Designing a minibinder against a YqcC-like protein

The target is a YqcC-like domain-containing protein from an unclassified Halothiobacillus, possibly just one domain of it: MGGAIMASKTPSASELFSLLDEIAHILREIGLNTERPTDAAMASTAPFCFDTLAFHAWLEWVFLPRMQQTIEQERNLAAPCNIAPLAEYQFATYAEPTHHLLALLTELDTQINAYFHLPMENQK

The starting binder has 64 residues: PPLTKEEKEERIKELLEELSEEFRAFRKENPGLDPTEQQFLYFVMEFGGFAAQFKEILKEPEEQ

Co-folded model of the target and the binder:
Amino acid sequence: MGGAIMASKTPSASELFSLLDEIAHILREIGLNTERPTDAAMASTAPFCFDTLAFHAWLEWVFLPRMQQTIEQERNLAAPCNIAPLAEYQFATYAEPTHHLLALLTELDTQINAYFHLPMENQK
Amino acid sequence: PPLTKEEKEERIKELLEELSEEFRAFRKENPGLDPTEQQFLYFVMEFGGFAAQFKEILKEPEEQ
């Protein structure tokens, strides 16, 4: 029965909250923040609300708040987070400068999966 | 042979239709979750399996 291991490669909850805040900040900085969508828009029957919300609005109002809530409530994730491929697809047509935002979302995948001890590319 | 832009869009449309059908089933099986919980949990639990398909459809040919 050993004590907890203080591993430097596993991020803390505080580090994850900082990354989530940084993503929200970049959305605002490049002009992609929005007013809160209607409850009906956020209750879309399409994944990512792709028929009612722009991707950045779904990110701001659904994905980021729920990820923060999951960490705050000490809930577990059942599967790896892998938002970067979707974000890369969606941002390809944006006029705004999204490269930094995409980099942060890629980092988020890595850090979330490390935090929850989920495999990302563990088979490789 | 590499997919044209139109073929990539069609394949993405087909993938999104498949995800939409699965999301509707997920919602029926989880009626106690509120809508944003359904959106978030479906994405986390299921999209990871589709992310590789997104990348494969969208990858550029390494020709020339």
């Amino acid at each position: 029965m050993g004590g907890a291991i203080m591993a430097s490669k596993t991020p803390s909850a505080s580090e994850l909250f900082s990354l989530l805040d940084e993503i929200a900040h970049i959305l605002r900085e490049i002009g992609l923040n929005t007013e809160r969508p209607t409850d009906a828009a956020m209750a879309s029957t399409a994944p990512f609300c792709f028929d009612t919300l722009a991707f950045h609005a779904w990110l701001e109002w659904v994905f980021l708040p729920r990820m923060q809530q999951t960490i705050e409530q000490e809930r577990n994730l059942a599967a790896p987070c892998n938002i970067a491929p979707l974000a890369e697809y969606q941002f390809a047509t944006y006029a705004e400068p999204t490269h930094h935002l995409l980099a942060l979302l890629t980092e988020l995948d890595t850090q979330i999966n490390a935090y929850f001890h989920l495999p990302m590319e563990n088979q490789k | 042979p590499p997919l044209t832009k139109e073929e990539k869009e069609e394949r993405i449309k087909e993938l999104l239709e498949e995800l939409s059908e699965e999301f509707r089933a997920f919602r029926k099986e989880n009626p106690g979750l509120d809508p944003t919980e359904q959106q978030f949990l479906y994405f986390v639990m299921e999209f990871g399996g589709f992310a590789a398909q997104f990348k494969e459809i969208l990858k550029e040919p390494e020709e020339q």

The structures here are computed, not measured, so read every effect on binding as a prediction.

What does Gly48His, in the binder's second helix, do? Predicted binding is about the same as for the starting design, which remains the reference, the best design so far. Glycine only grazes target Asn82, whereas histidine rests against target Ala79 and Pro80. Packing lost elsewhere, on target Phe50 and Pro85, may offset that gain.

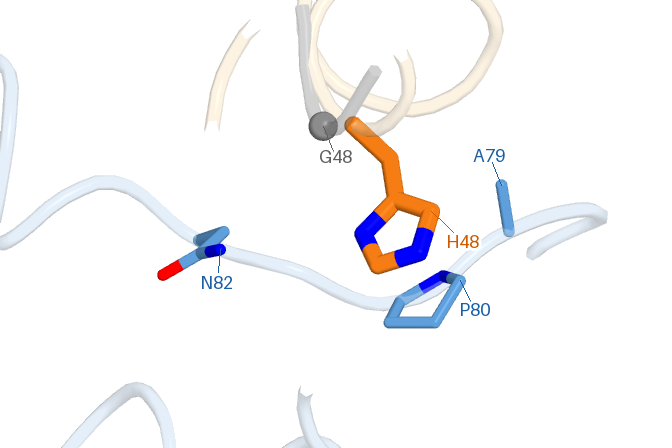
Gly48His beside target Ala79, Pro80 and Asn82, with the old residue gray, the new one orange and the target's residues blue. Throughout, dashed lines are the polar contacts of just the one model drawn; the text goes by what most predictions agree on, which may be fewer bonds.

How does Leu58Met, near the end of the same helix, fare? It performs much like the reference in silico and is not kept. Leucine lies against target Tyr89 while methionine finds no lasting partner, suggesting that this contact contributes little.

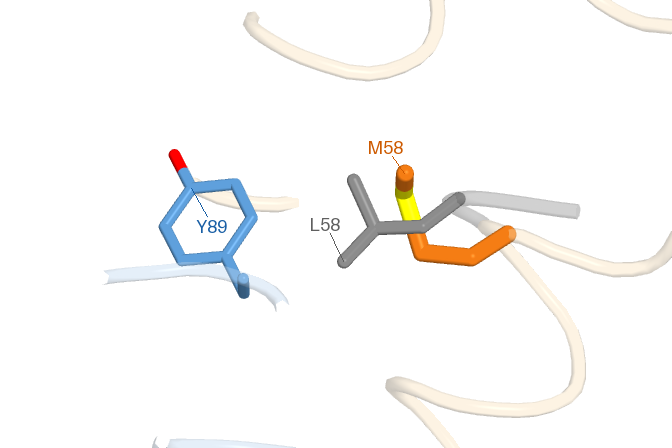
Leu58Met, shown with target Tyr89.

What follows from Phe40Asn + Gly48Asn, both in the second helix? This candidate is far less likely to bind, by the model, and is dropped. It cannot be placed reliably on the target, so its contacts are unknown. Phe40 had covered target Phe63, Arg66, Met67 and Leu77, a largely hydrophobic patch that probably suits a small polar amide poorly, though neither replacement is tested alone.

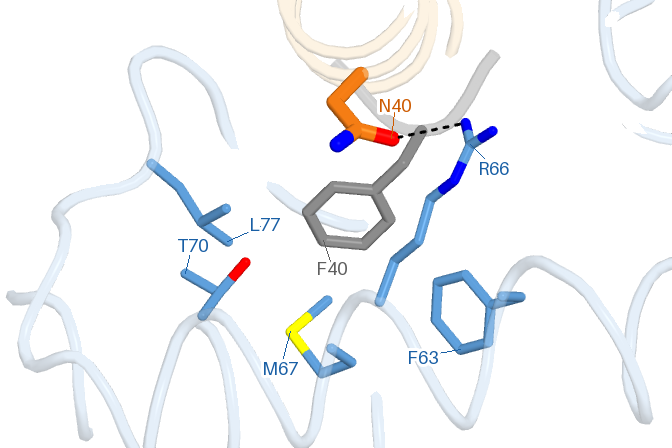
Phe40Asn with target Phe63, Arg66, Met67, Thr70 and Leu77.

Does Val44Ala, midway along that helix, change anything? It is expected to hurt, so valine stays. Valine sits against target Leu77, while alanine only brushes Leu77 and Ala79, probably leaving a gap. Packing around target Pro47 also rearranges.

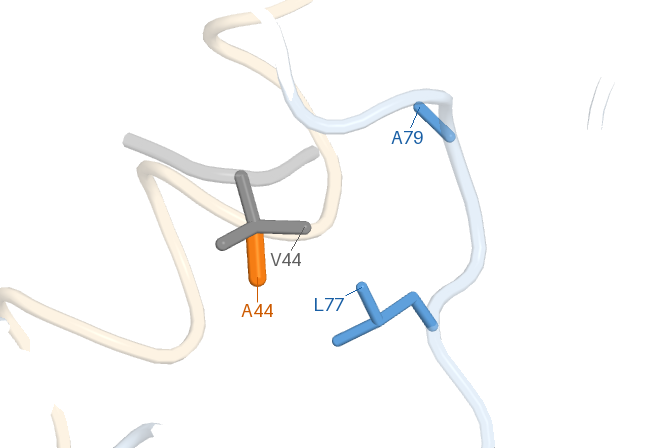
Val44Ala near target Leu77 and Ala79.

What about Phe47Trp + Gly48His, neighbors in the second helix? Predicted binding is far stronger, and this candidate becomes the reference. Tryptophan preserves the packing on target Phe48 and Leu86, adds contact with Asn82 and hydrogen-bonds to its backbone, which a phenylalanine ring cannot do. Binder His48 meets target Pro80 and also hydrogen-bonds to Asn82. Since Gly48His alone made little difference, tryptophan probably drives the gain, perhaps with help from histidine.

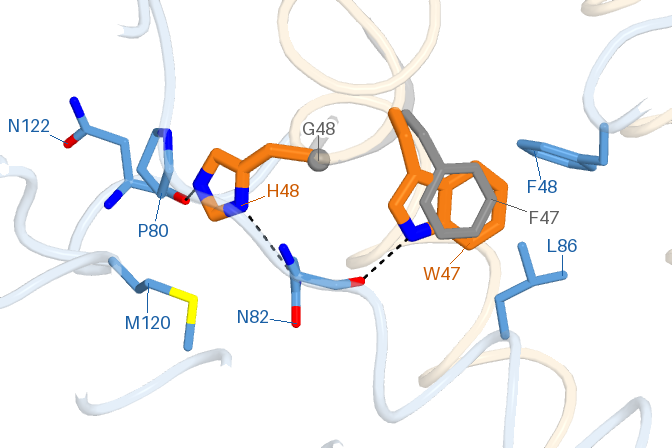
Phe47Trp + Gly48His with target Phe48, Pro80, Asn82, Leu86, Met120 and Asn122.

How does Leu16Phe, in the first helix, compare? It is predicted to boost binding and joins Trp47 and His48 in the reference. Leucine only skims target Phe48 and Phe50, whereas phenylalanine settles against target Phe48 and Tyr89. The larger ring appears better able to reach these aromatic partners.

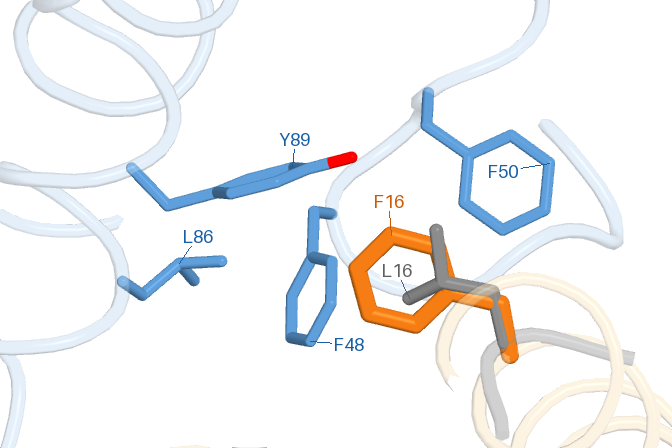
Leu16Phe with target Phe48, Phe50, Leu86 and Tyr89.

What is the effect of Val44Ser, back in the second helix? The candidate underperforms in silico and is set aside. Like alanine, serine trades valine's packing on target Leu77 for glancing contact with Leu77 and Ala79. Both results suggest a need for hydrophobic bulk here.

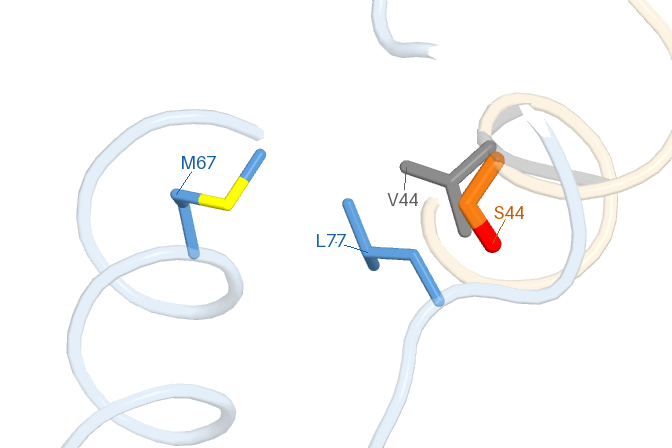
Val44Ser near target Met67 and Leu77.

What happens with Phe54Leu + Lys59Asp, in the second helix and the loop after it? Predicted binding is weaker, and the reference stands. Leucine keeps phenylalanine's contacts with target Pro85 and Tyr89 but loses Leu86. Lys59 had no regular partner, while aspartate brings a negative charge near target Glu88. Reduced packing, repulsion or the loss of binder His48's hydrogen bond to target Asn82 could each contribute, despite a new salt bridge from binder Lys55 to target Glu88.

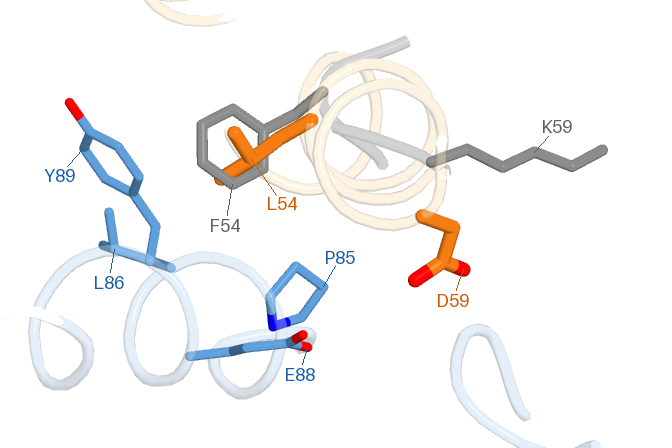
Phe54Leu + Lys59Asp with target Pro85, Leu86, Glu88 and Tyr89.

Where does Ser20Pro + Arg24Glu, in the first helix, lead? The pair is expected to hurt greatly and is discarded. Proline presses on target Pro47, which serine only grazed, and glutamate gives up arginine's faint contact with target Thr45. Binder Leu19 loses target Phe48, and binder His48 loses its hydrogen bond. Proline lacks the backbone NH that helices rely on, so a disturbed helix is a plausible cause, though the replacements are not separated.

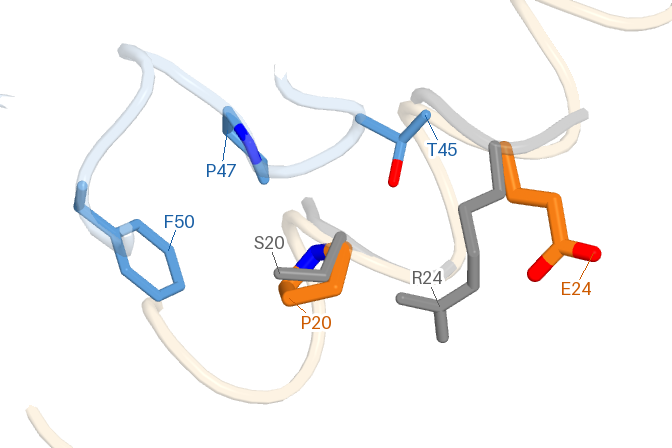
Ser20Pro + Arg24Glu near target Thr45, Pro47 and Phe50.

How does Glu37Asp + Phe54Tyr, toward opposite ends of the second helix, turn out? By the model it is less likely to bind, so neither replacement is kept. The shorter acid switches its salt bridge from target Arg75 to Arg66, while binder Thr36 loses its hydrogen bond to that Arg66. Tyrosine gains a hydrogen bond to the backbone of target Pro85 but, like leucine, loses Leu86. Either site could be responsible.

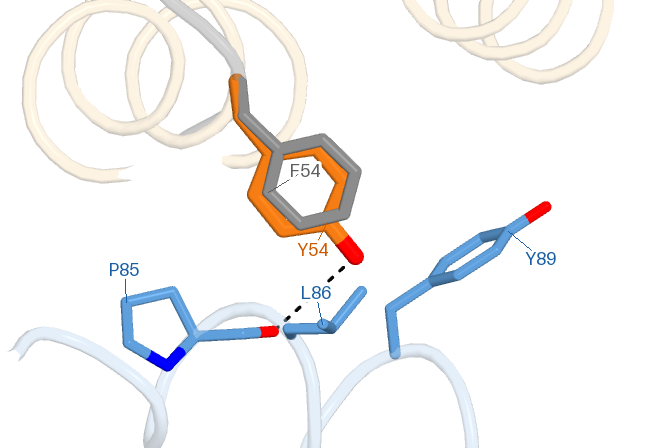
Phe54Tyr with target Pro85, Leu86 and Tyr89.

What does Gly49Pro do within the second helix? It is predicted to diminish binding sharply, and glycine stays. Neither residue holds a contact with the target, and the loss of binder Leu19's packing on target Phe48 hardly explains so large an effect. Proline may distort the helix that carries most of the interface.

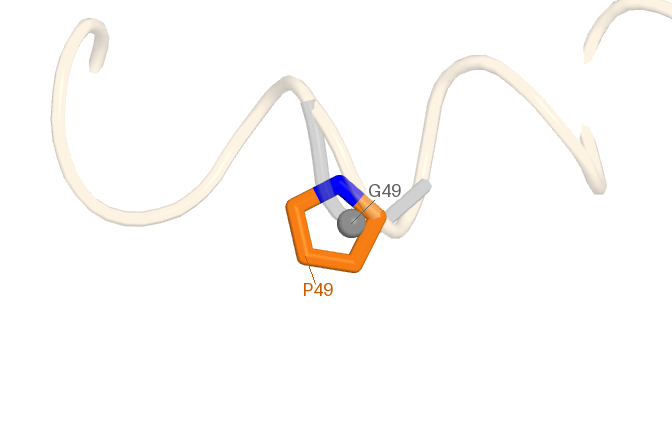
Gly49Pro, with no target residue near enough to draw.

Does Met45Glu, also in the second helix, matter? Predicted binding is essentially unchanged, and the reference keeps methionine. Both side chains merely brush target Ala79, which may be why a charge is tolerated.

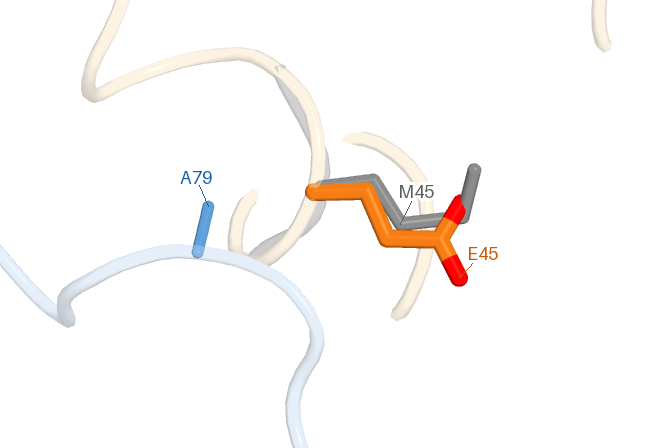
Met45Glu beside target Ala79.

What comes of Phe23Met + Glu56Tyr, one in each helix? This candidate underperforms the reference in silico and is not adopted. Phe23 spans target Thr45, Ala46 and Pro47, but methionine retains only Thr45, and binder Trp47 loses target Phe48. Binder Arg27 gains hydrogen bonds to the target backbone, apparently without compensating. Position 56 has no stable contact either way, making the missing ring at 23 the likelier, though unproven, cause.

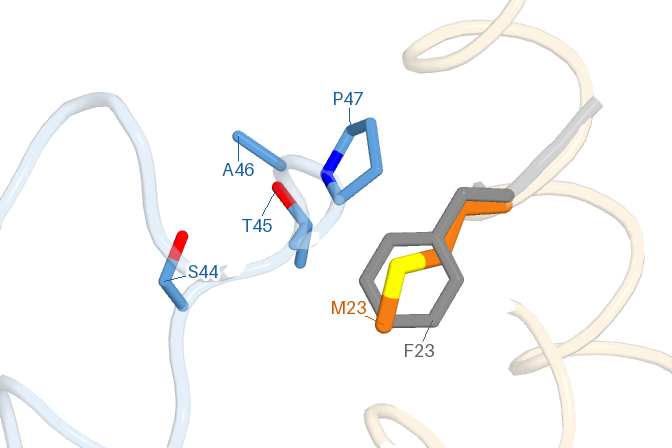
Phe23Met along target Ser44, Thr45, Ala46 and Pro47.

How does the second helix take Phe43Thr? Predicted binding is far weaker, so phenylalanine remains. Its ring nestles among target Phe48, Trp58, Phe63, Ile83 and Leu86, whereas threonine no longer reaches Ile83 or Leu86. Binder Gln39 also loses its hydrogen bond to target Trp58. A small polar side chain probably leaves this hydrophobic pocket underfilled.

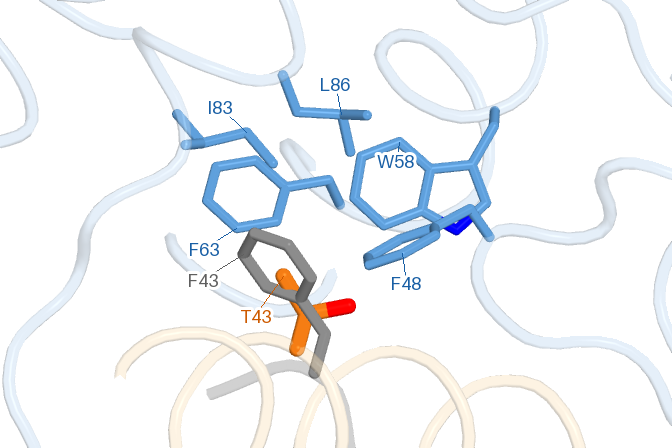
Phe43Thr among target Phe48, Trp58, Phe63, Ile83 and Leu86.

And Glu37Tyr + Phe43Met, in that same helix? The model makes this candidate much less likely to bind, and the reference holds. Tyrosine replaces the salt bridge to target Arg75 with a hydrogen bond and lies along Arg66 and Arg75. Of the pocket residues, methionine contacts only target Phe48. Together with the threonine result, this suggests that the pocket needs a broad ring, although the lost salt bridge may contribute too.

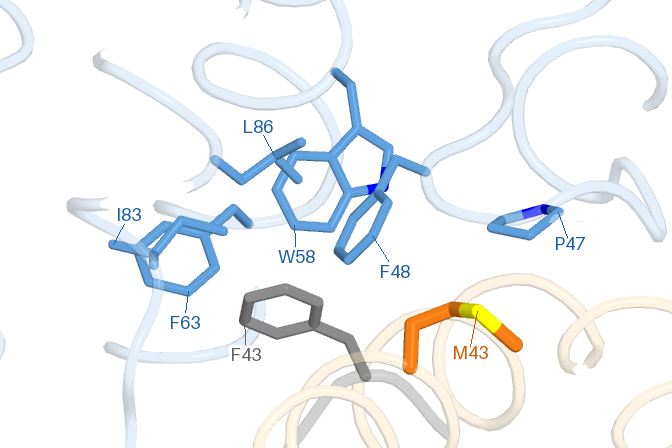
Phe43Met with target Pro47, Phe48, Trp58, Phe63, Ile83 and Leu86.

What does Glu6Ala, early in the first helix, bring? It is expected neither to help nor to hurt, and is not carried forward. That fits a position where neither side chain engages the target.

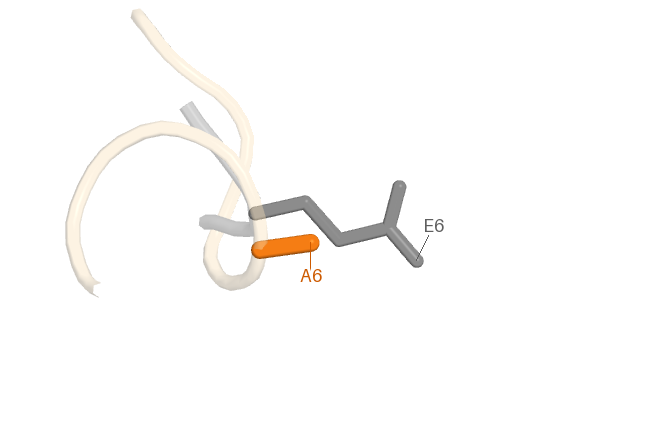
Glu6Ala, with no target residue close enough to show.

How does Ile12Phe, further along the first helix, fare? It underperforms by a wide margin in silico, and isoleucine stays. Phenylalanine leans on target Tyr89, which isoleucine only grazes in the reference, so the contacts do not explain the result. The ring might crowd the binder's own helices.

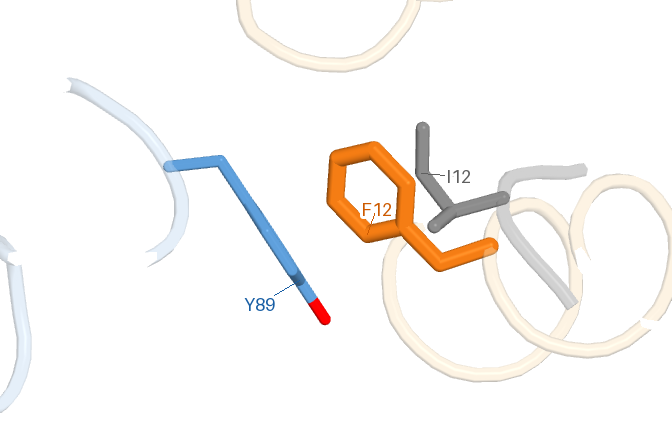
Ile12Phe beside target Tyr89.

The best design overall carries Leu16Phe + Phe47Trp + Gly48His, with a confidently modeled interface and far stronger predicted binding than the start: PPLTKEEKEERIKELFEELSEEFRAFRKENPGLDPTEQQFLYFVMEWHGFAAQFKEILKEPEEQ

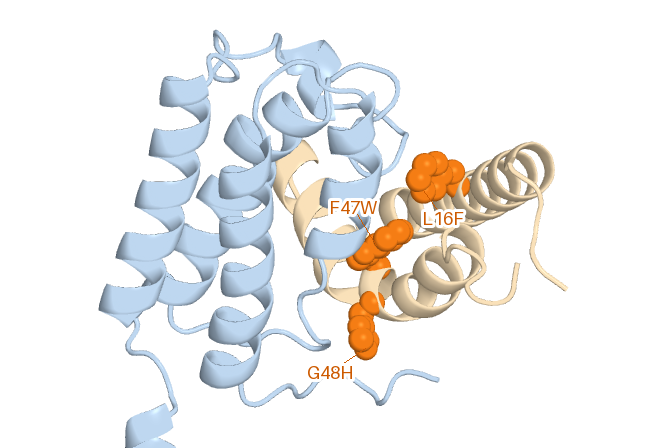
The final complex, with the target pale blue, the binder pale orange and the side chains of Leu16Phe + Phe47Trp + Gly48His as orange spheres.

For this target, the predictions favor a helical face rich in aromatic side chains. Binder Phe43 fills the hydrophobic pocket, Trp47 combines packing with a hydrogen bond to the backbone of target Asn82, possibly aided by binder His48, and binder Phe16 links target Phe48 and Tyr89. Binder position 44 does better with valine against target Leu77 than with alanine or serine. Phenylalanine also appears preferable at binder positions 23, 40 and 54, though that evidence comes from paired replacements.

Polar contacts complete the modeled interface. Binder Gln39 hydrogen-bonds to the target's loop backbone and Trp58, and binder Asp34 and Thr36 engage target Arg66, although none of these is varied. Binder Glu37 pairs with target Arg75. The predictions argue against smaller or polar side chains at the central hydrophobic sites, proline in mid-helix, phenylalanine at binder position 12 and, more tentatively, a negative charge near target Glu88.